# Nanobody substitutions against a DUF669 domain-containing protein

The target is a DUF669 domain-containing protein from Eubacteriales.

Target sequence: MDNMKEMRNKVQDGKYDLTLEVAESAYFNTYDDVDTKSGEDLVRNYLRSNSDDACFNDIKINYNKNRHTVRVTAELNYSGNEHKDYSNRGRLM

Starting nanobody, numbered sequentially like the target: QVQLVESGGGLVQAGGSLRLSCAASGSISRFFQVGWYRQAPGKQRELVAAINIFGKLKYADSVKGRFTLSRDNAKNTVYLQMNSLKPEDTAVYYCNVWGRAEYWGQGTQVTVSS

Co-folded model of the target and the binder:
Amino acid sequence: MDNMKEMRNKVQDGKYDLTLEVAESAYFNTYDDVDTKSGEDLVRNYLRSNSDDACFNDIKINYNKNRHTVRVTAELNYSGNEHKDYSNRGRLM
Amino acid sequence: QVQLVESGGGLVQAGGSLRLSCAASGSISRFFQVGWYRQAPGKQRELVAAINIFGKLKYADSVKGRFTLSRDNAKNTVYLQMNSLKPEDTAVYYCNVWGRAEYWGQGTQVTVSS
Repeated sequence: MDNMKEMRNKVQDGKYDLTLEVAESAYFNTYDDVDTKSGEDLVRNYLRSNSDDACFNDIKINYNKNRHTVRVTAELNYSGNEHKDYSNRGRLM
Repeated sequence: QVQLVESGGGLVQAGGSLRLSCAASGSISRFFQVGWYRQAPGKQRELVAAINIFGKLKYADSVKGRFTLSRDNAKNTVYLQMNSLKPEDTAVYYCNVWGRAEYWGQGTQVTVSS
């Protein structure tokens, strides 16, 4: 039922590790390949859709055929706010 | 390149209903988000309803409970069912897709009279 799972782990003030775990059917309906360009596009669009203005880098993507998921990870960086605390609801910035 | 063609607009009395359709010349599932925006004269274009690749729906607060977005991926078509229409819903309605690229339809006029 859930086509995507999102997890954020705070690394330090203003930095988070983002994980998006996407059902293979949803991923391959949209993207042809499991590659860095597709992972970057997915993260960029995900952040845009949540009105999240984080910068991101260090995209990693892999396809787990046994779990039927594509996992994308990125490091999120928020500028100018040492005390910002982020949540899944896109209330930051 | 994807072309988007809206249809179903027109003049309707307050309290009435309209169903908008957006036919795409290519697969809409290849875009992160597909949906509808509207723009009334002298106002900024605003999101009305959208659905993303994860199946999550988003509606403007002003249309929640009255408008329903649906899609038919086999027909590359997105629908907006508009019920309980109000004069403030009067606008040009635009079909939009975005993600790897962004495309807009030419718009269809919806006019709600009292």

Every structure and every change in binding described here is a computational prediction, unconfirmed by measurement.

## R to S at position 30, F to L at position 31

In CDR1, binder R30 forms a salt bridge with target D32, while binder F31 makes no steady contact. With S and L in their places, does the design retain less affinity than the parent sequence, meaning the best design so far?

Prediction: Yes, far less. No reliable bound pose emerges. Losing the salt bridge is a plausible cause, but the two substitutions cannot be separated.

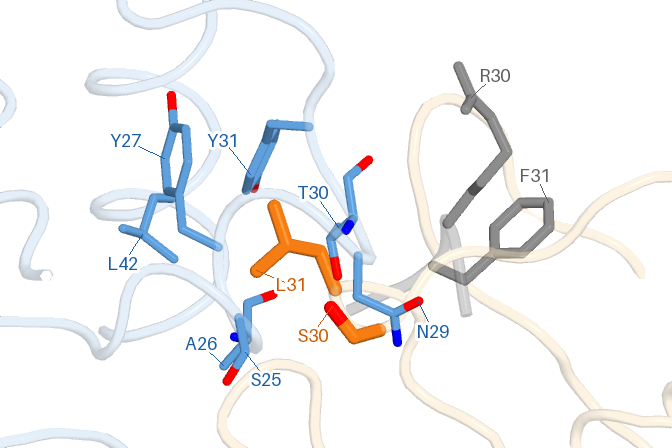
R to S at position 30 and F to L at position 31, overlaid on the parent pose near target N29, T30 and Y31, with old side chains gray, new ones orange and target residues blue. These views use one predicted model apiece and draw its polar contacts as dashes; the description keeps to bonds found in a majority of the models.

## W to G at position 98, R to F at position 100

In CDR3, binder W98 lies against target N45, R48 and S49, and binder R100 grazes target T30, Y31 and D41. Does a design with G and F here lose affinity?

Prediction: Yes, a great deal is lost. The binder cannot be placed confidently. Glycine removes a broad ring from a target helix, which probably matters, though F100 may contribute.

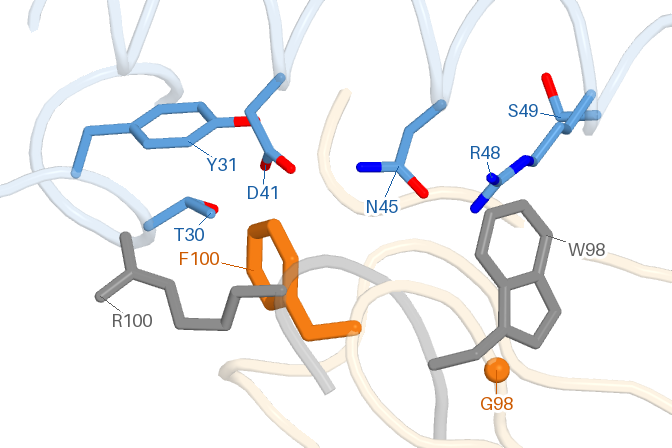
W to G at position 98 and R to F at position 100, with target D41, N45, R48 and S49.

## S to R at position 29, G to P at position 99

Binder S29, in CDR1, nestles against target N29, hydrogen-bonding to its side chain and backbone, while its own backbone bonds to target T30. Binder G99, in CDR3, brushes target N45. I only have budget for improvements: does a design with R29 and P99 qualify?

Prediction: It doesn't; binding drops sharply. The pose becomes uncertain. Either a long arginine or a loop-stiffening proline could be responsible.

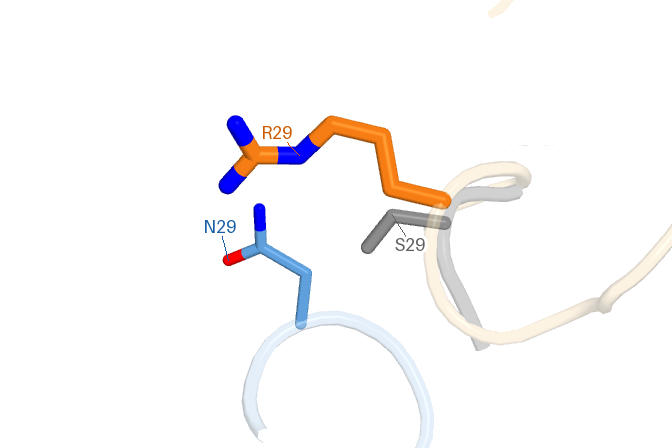
S to R at position 29, beside target N29.

## F to I at position 32

Binder F32, in CDR1, rests on the target helix at N45, Y46 and S49. Would isoleucine tighten or loosen the grip?

Prediction: Loosen it greatly. No dependable pose remains. Isoleucine is also hydrophobic, so this patch probably needs the reach and flat face of a ring.

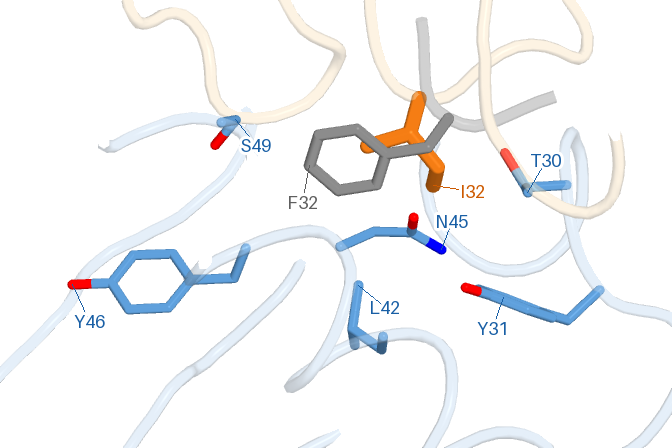
F to I at position 32, near target N45, Y46 and S49.

## S to P at position 29

Binder S29 hydrogen-bonds to target N29 and, through its backbone, to target T30. With proline here, does the design retain less affinity than the parent sequence?

Prediction: Yes, much less. The model settles on no convincing complex. Proline has neither a hydroxyl nor a backbone NH, and its ring may distort this stretch of loop.

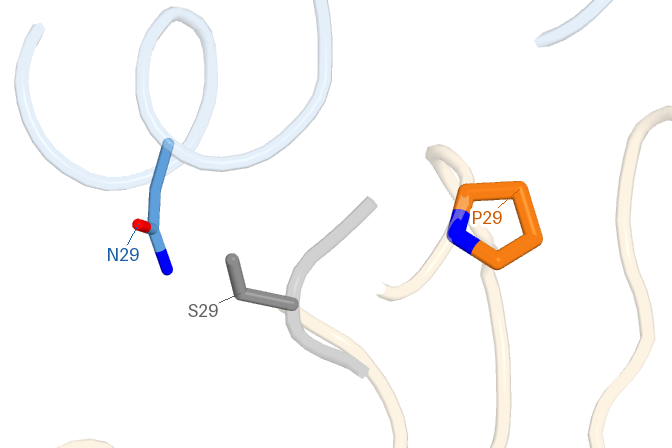
S to P at position 29, overlaid on the parent pose beside target N29.

## S to D at position 29, R to N at position 100

Binder S29 bonds to target N29 and T30, whereas binder R100 only skims target T30, Y31 and D41. Does a design with D29 and N100 lose affinity?

Prediction: Yes, the loss is large. Its placement is unreliable. Together the substitutions make the binder more negative near the target's acidic D32 and D41, a possible penalty, but neither is tested alone.

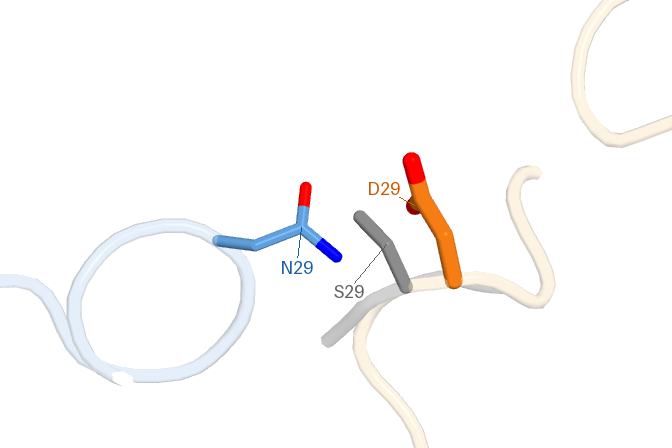
S to D at position 29, next to target N29.

## S to G at position 29, I to L at position 53

Binder S29 bonds to target N29 and T30, and binder I53, in CDR2, presses on that same T30. If I can only fund improvements, does a design with G29 and L53 qualify?

Prediction: It doesn't; binding falls steeply. No trustworthy pose is found. Glycine gives up the serine hydroxyl and leucine shifts the side-chain branch, so either could spoil the fit.

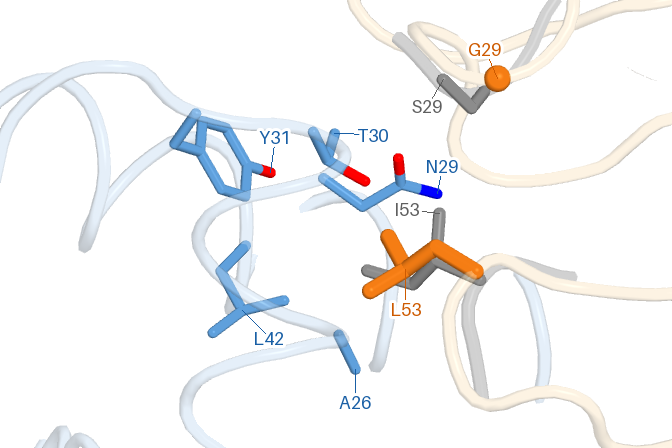
S to G at position 29 and I to L at position 53, around target N29 and T30.

## G to D at position 55

Binder G55, in CDR2, has no steady contact with the target. Would aspartate tighten or loosen the grip?

Prediction: Tighten it. D55 hydrogen-bonds to target N3, in a loop near the start of the chain, and binder F54 now touches N3 too. The carboxylate suits an asparagine amide and seems to extend the interface without sacrificing a key side chain. This design becomes the parent sequence.

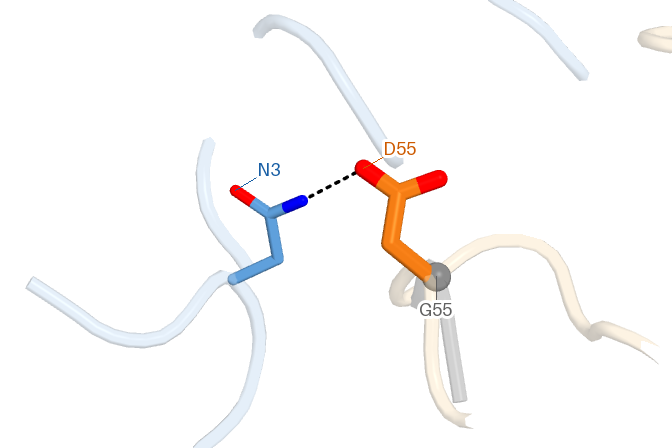
G to D at position 55, with target N3.

## R to K at position 30

Binder R30 pairs with target D32. With lysine instead, does the design retain less affinity than the parent sequence?

Prediction: No, it retains about the same. K30 keeps the salt bridge, touches target T30 and hydrogen-bonds to the backbone of target N29. The added contacts bring no clear gain, suggesting that a long, positive side chain is what counts. The parent sequence keeps R30.

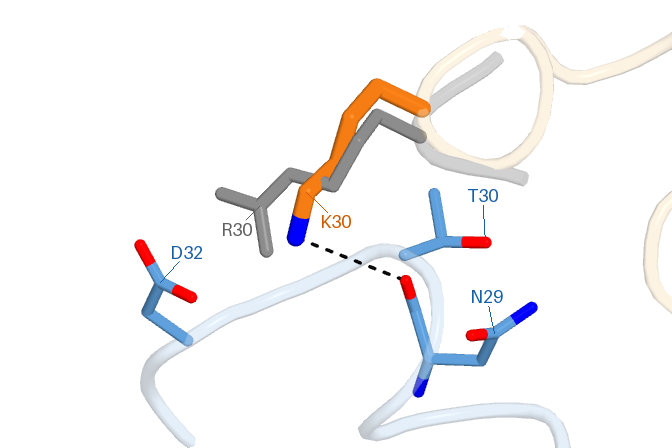
R to K at position 30, with target N29, T30 and D32.

## I to V at position 53

Binder I53 sits against target T30. Does a design with valine here lose affinity?

Prediction: Yes, it loses a lot. The bound pose is no longer credible. Valine is just one carbon smaller, so the fit against T30 appears to depend closely on size and shape.

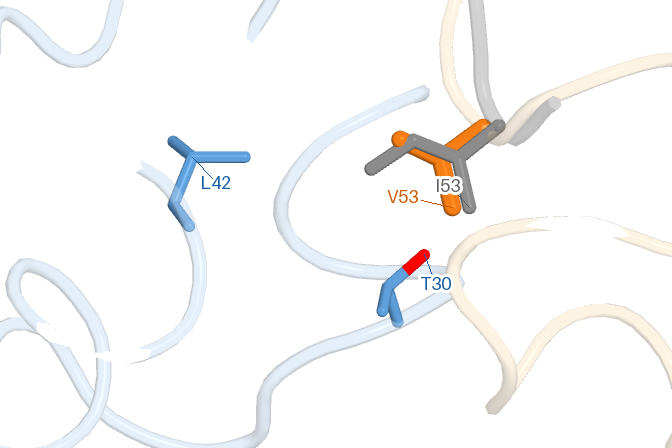
I to V at position 53, near target T30 and L42.

## E to I at position 102

Binder E102, in CDR3, forms a salt bridge with target R48. My budget covers only better binders, so does isoleucine qualify?

Prediction: It doesn't; binding goes far down. The binder has no well-defined placement. Isoleucine cannot balance the arginine's charge, which suggests that this ion pair helps anchor CDR3.

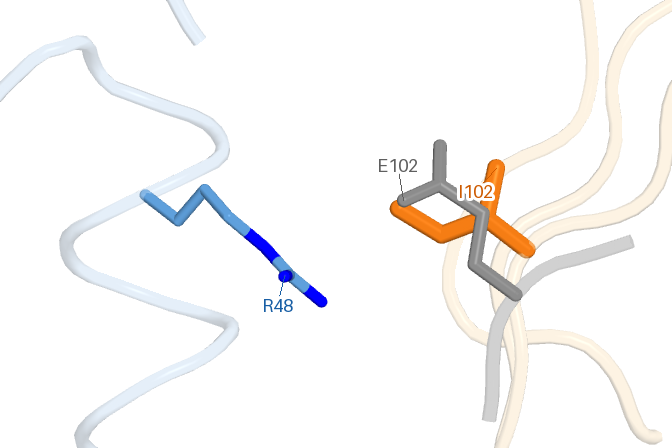
E to I at position 102, facing target R48.

## R to T at position 30, I to D at position 53

Binder R30 pairs with target D32, and binder I53 contacts target T30. Would T30 and D53 in the binder tighten or loosen the grip?

Prediction: Loosen it considerably. No reliable complex results. A positive charge disappears and a hydrophobic contact turns acidic; both are plausible costs, and their shares are unknown.

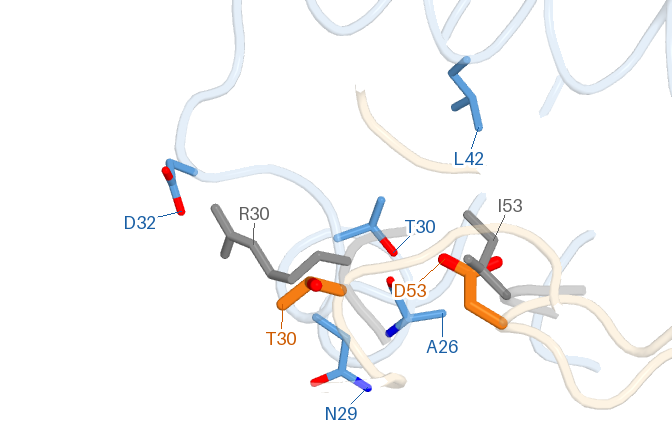
R to T at position 30 and I to D at position 53, overlaid on the parent pose near target T30 and D32.

## K to Q at position 58, G to S at position 99

In the parent sequence, CDR2 residue K58 hydrogen-bonds to the backbone of target S49, and binder G99 lightly touches target N45. With Q58 and S99, does the design retain less affinity?

Prediction: Yes, far less. Yet Q58 keeps the hydrogen bond, S99 grazes target N45 and R48, and binder R100 gains a salt bridge with target D41. These contacts do not explain the drop.

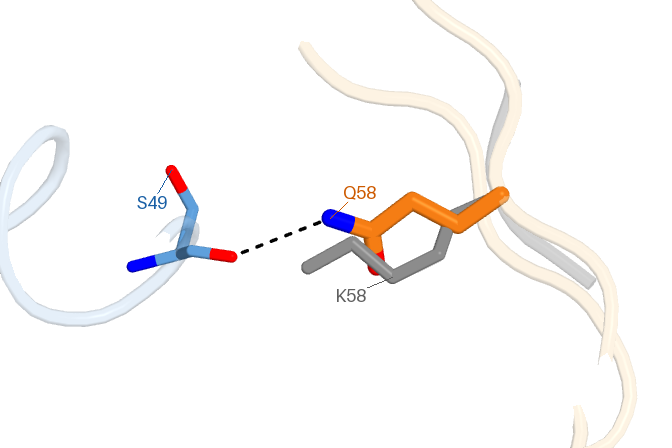
K to Q at position 58, beside target S49.

## F to Q at position 54

Binder F54, in CDR2, lies against target N3 and the hydrophobic M4, V22 and L42. Does a design with glutamine here lose affinity?

Prediction: Yes, much of it is lost. The pose cannot be trusted. A polar amide is probably a poor replacement for a nonpolar ring on this oily patch.

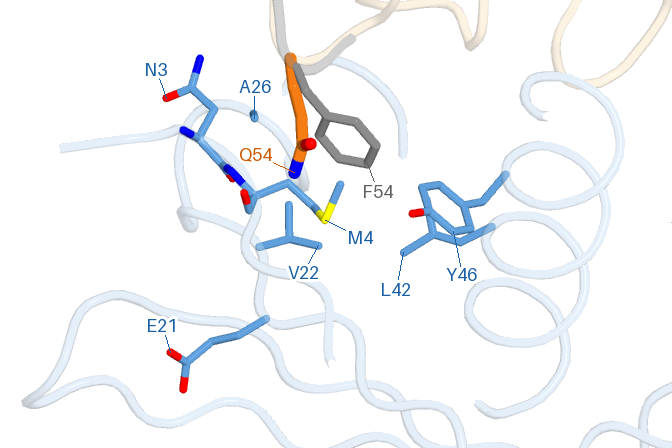
F to Q at position 54, overlaid on the parent pose among target N3, M4, V22 and L42.

## S to V at position 29

In the current parent sequence, binder S29 makes only its backbone hydrogen bond to target T30. With money only for improvements, does valine qualify?

Prediction: It doesn't; binding goes down. V29 keeps that bond and adds contact with target N29. The contacts alone do not account for the loss, though a branched, nonpolar group may suit the asparagine poorly.

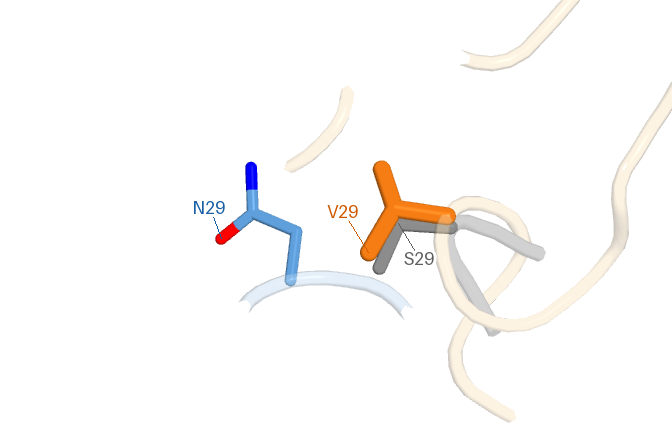
S to V at position 29, against target N29.

## F to Y at position 54

Binder F54 covers target N3, M4, V22 and L42. Would tyrosine tighten or loosen the grip?

Prediction: Loosen it greatly. Y54 still meets M4, V22 and L42 but not N3, and binder F32 loses a contact with target L42. Binder R100 gains contact with target Y31 and a salt bridge with target D41, evidently without compensating. As with glutamine, the patch seems to resist a polar group.

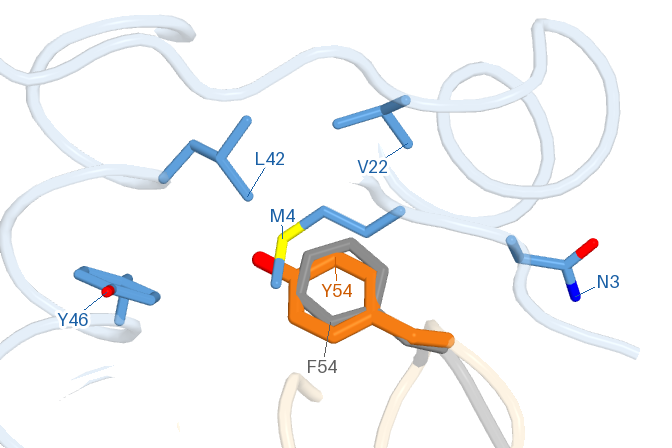
F to Y at position 54, among target N3, M4, V22 and L42.

## G to D at position 99

Binder G99 just reaches target N45. With aspartate here, does the design retain less affinity than the parent sequence?

Prediction: Yes, much less. No convincing pose survives. All three designs that replace this glycine fare badly, although only this one does so alone. CDR3 may need its flexibility or lack room for a side chain.

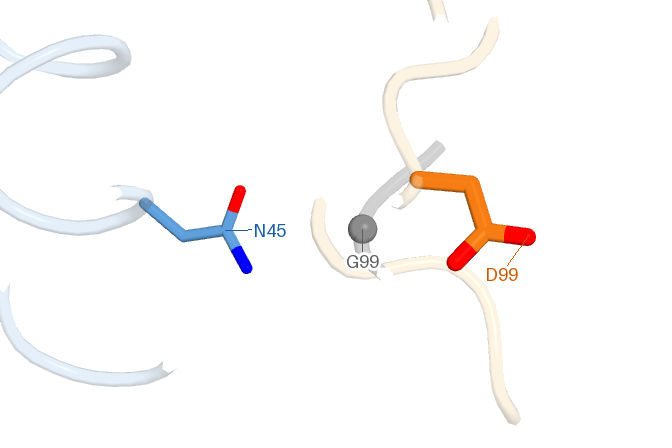
G to D at position 99, near target N45.

## S to H at position 29

Binder S29 holds target T30 through a backbone hydrogen bond. Does a design with histidine here lose affinity?

Prediction: No, it gains affinity. H29 keeps that bond, rests against target N29 and hydrogen-bonds to its backbone, although binder F54 no longer lies against target N3. Histidine probably helps by combining surface contact with a side-chain hydrogen bond, which valine cannot do. This design becomes the parent sequence.

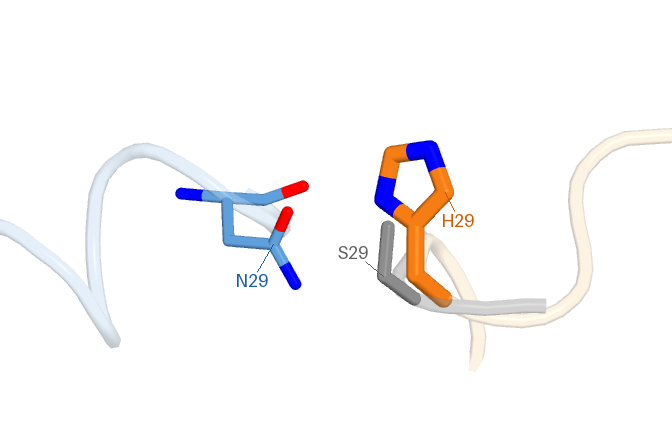
S to H at position 29, with target N29.

## Q to E at position 33, R to H at position 100

Binder Q33, in CDR1, makes no steady contact, and binder R100 brushes target Y31, D41 and N45. I can only pay for improvements: does a design with E33 and H100 qualify?

Prediction: It qualifies; binding goes up. E33 grazes target S49, and H100 grazes target D41 and N45. Such faint contacts do not explain the gain, and neither substitution can be credited alone. Both are carried forward.

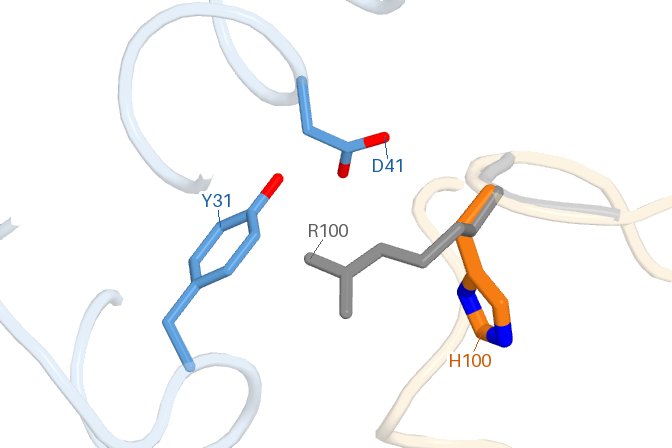
R to H at position 100, near target Y31 and D41.

## The resulting nanobody

The best design carries S to H at position 29, Q to E at position 33, G to D at position 55 and R to H at position 100. It is predicted to bind far better than the starting nanobody, with a confidently modelled interface.

Final sequence: QVQLVESGGGLVQAGGSLRLSCAASGSIHRFFEVGWYRQAPGKQRELVAAINIFDKLKYADSVKGRFTLSRDNAKNTVYLQMNSLKPEDTAVYYCNVWGHAEYWGQGTQVTVSS

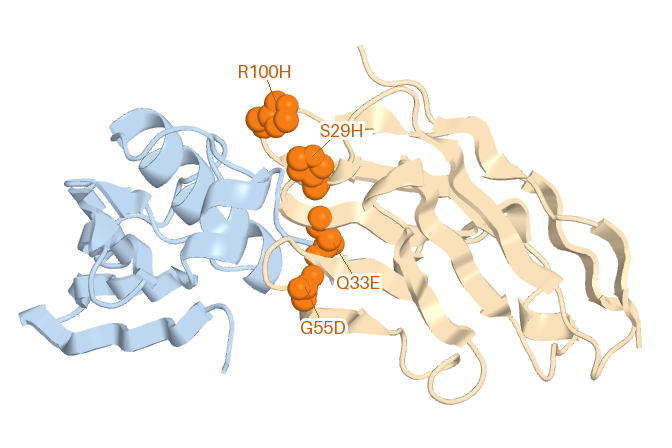
The whole final complex, with the target pale blue, the binder pale orange and the substituted side chains as orange spheres.

## What this target wants from a binder

The predictions favor three large, ring-bearing side chains in the binder. F32 and W98 cover the target helix from N45 to S49, while F54 fills the hydrophobic patch of target M4, V22 and L42. Binder I53 supplies a close fit against target T30.

Around these, they favor complementary charges: R or K at binder position 30 for target D32, and E at position 102 for target R48. Hydrogen bonds from binder H29 to target N29 and T30, and from binder D55 to target N3, complete the interface. E33 and H100 are supported only as a pair.

The predictions argue against shrinking binder F32 or I53, adding polarity at position 54, putting proline or valine at position 29, replacing G99, or giving up either salt bridge. Extra contacts alone are a poor guide: both substitution sets that give binder R100 a salt bridge with target D41 are predicted to bind far worse.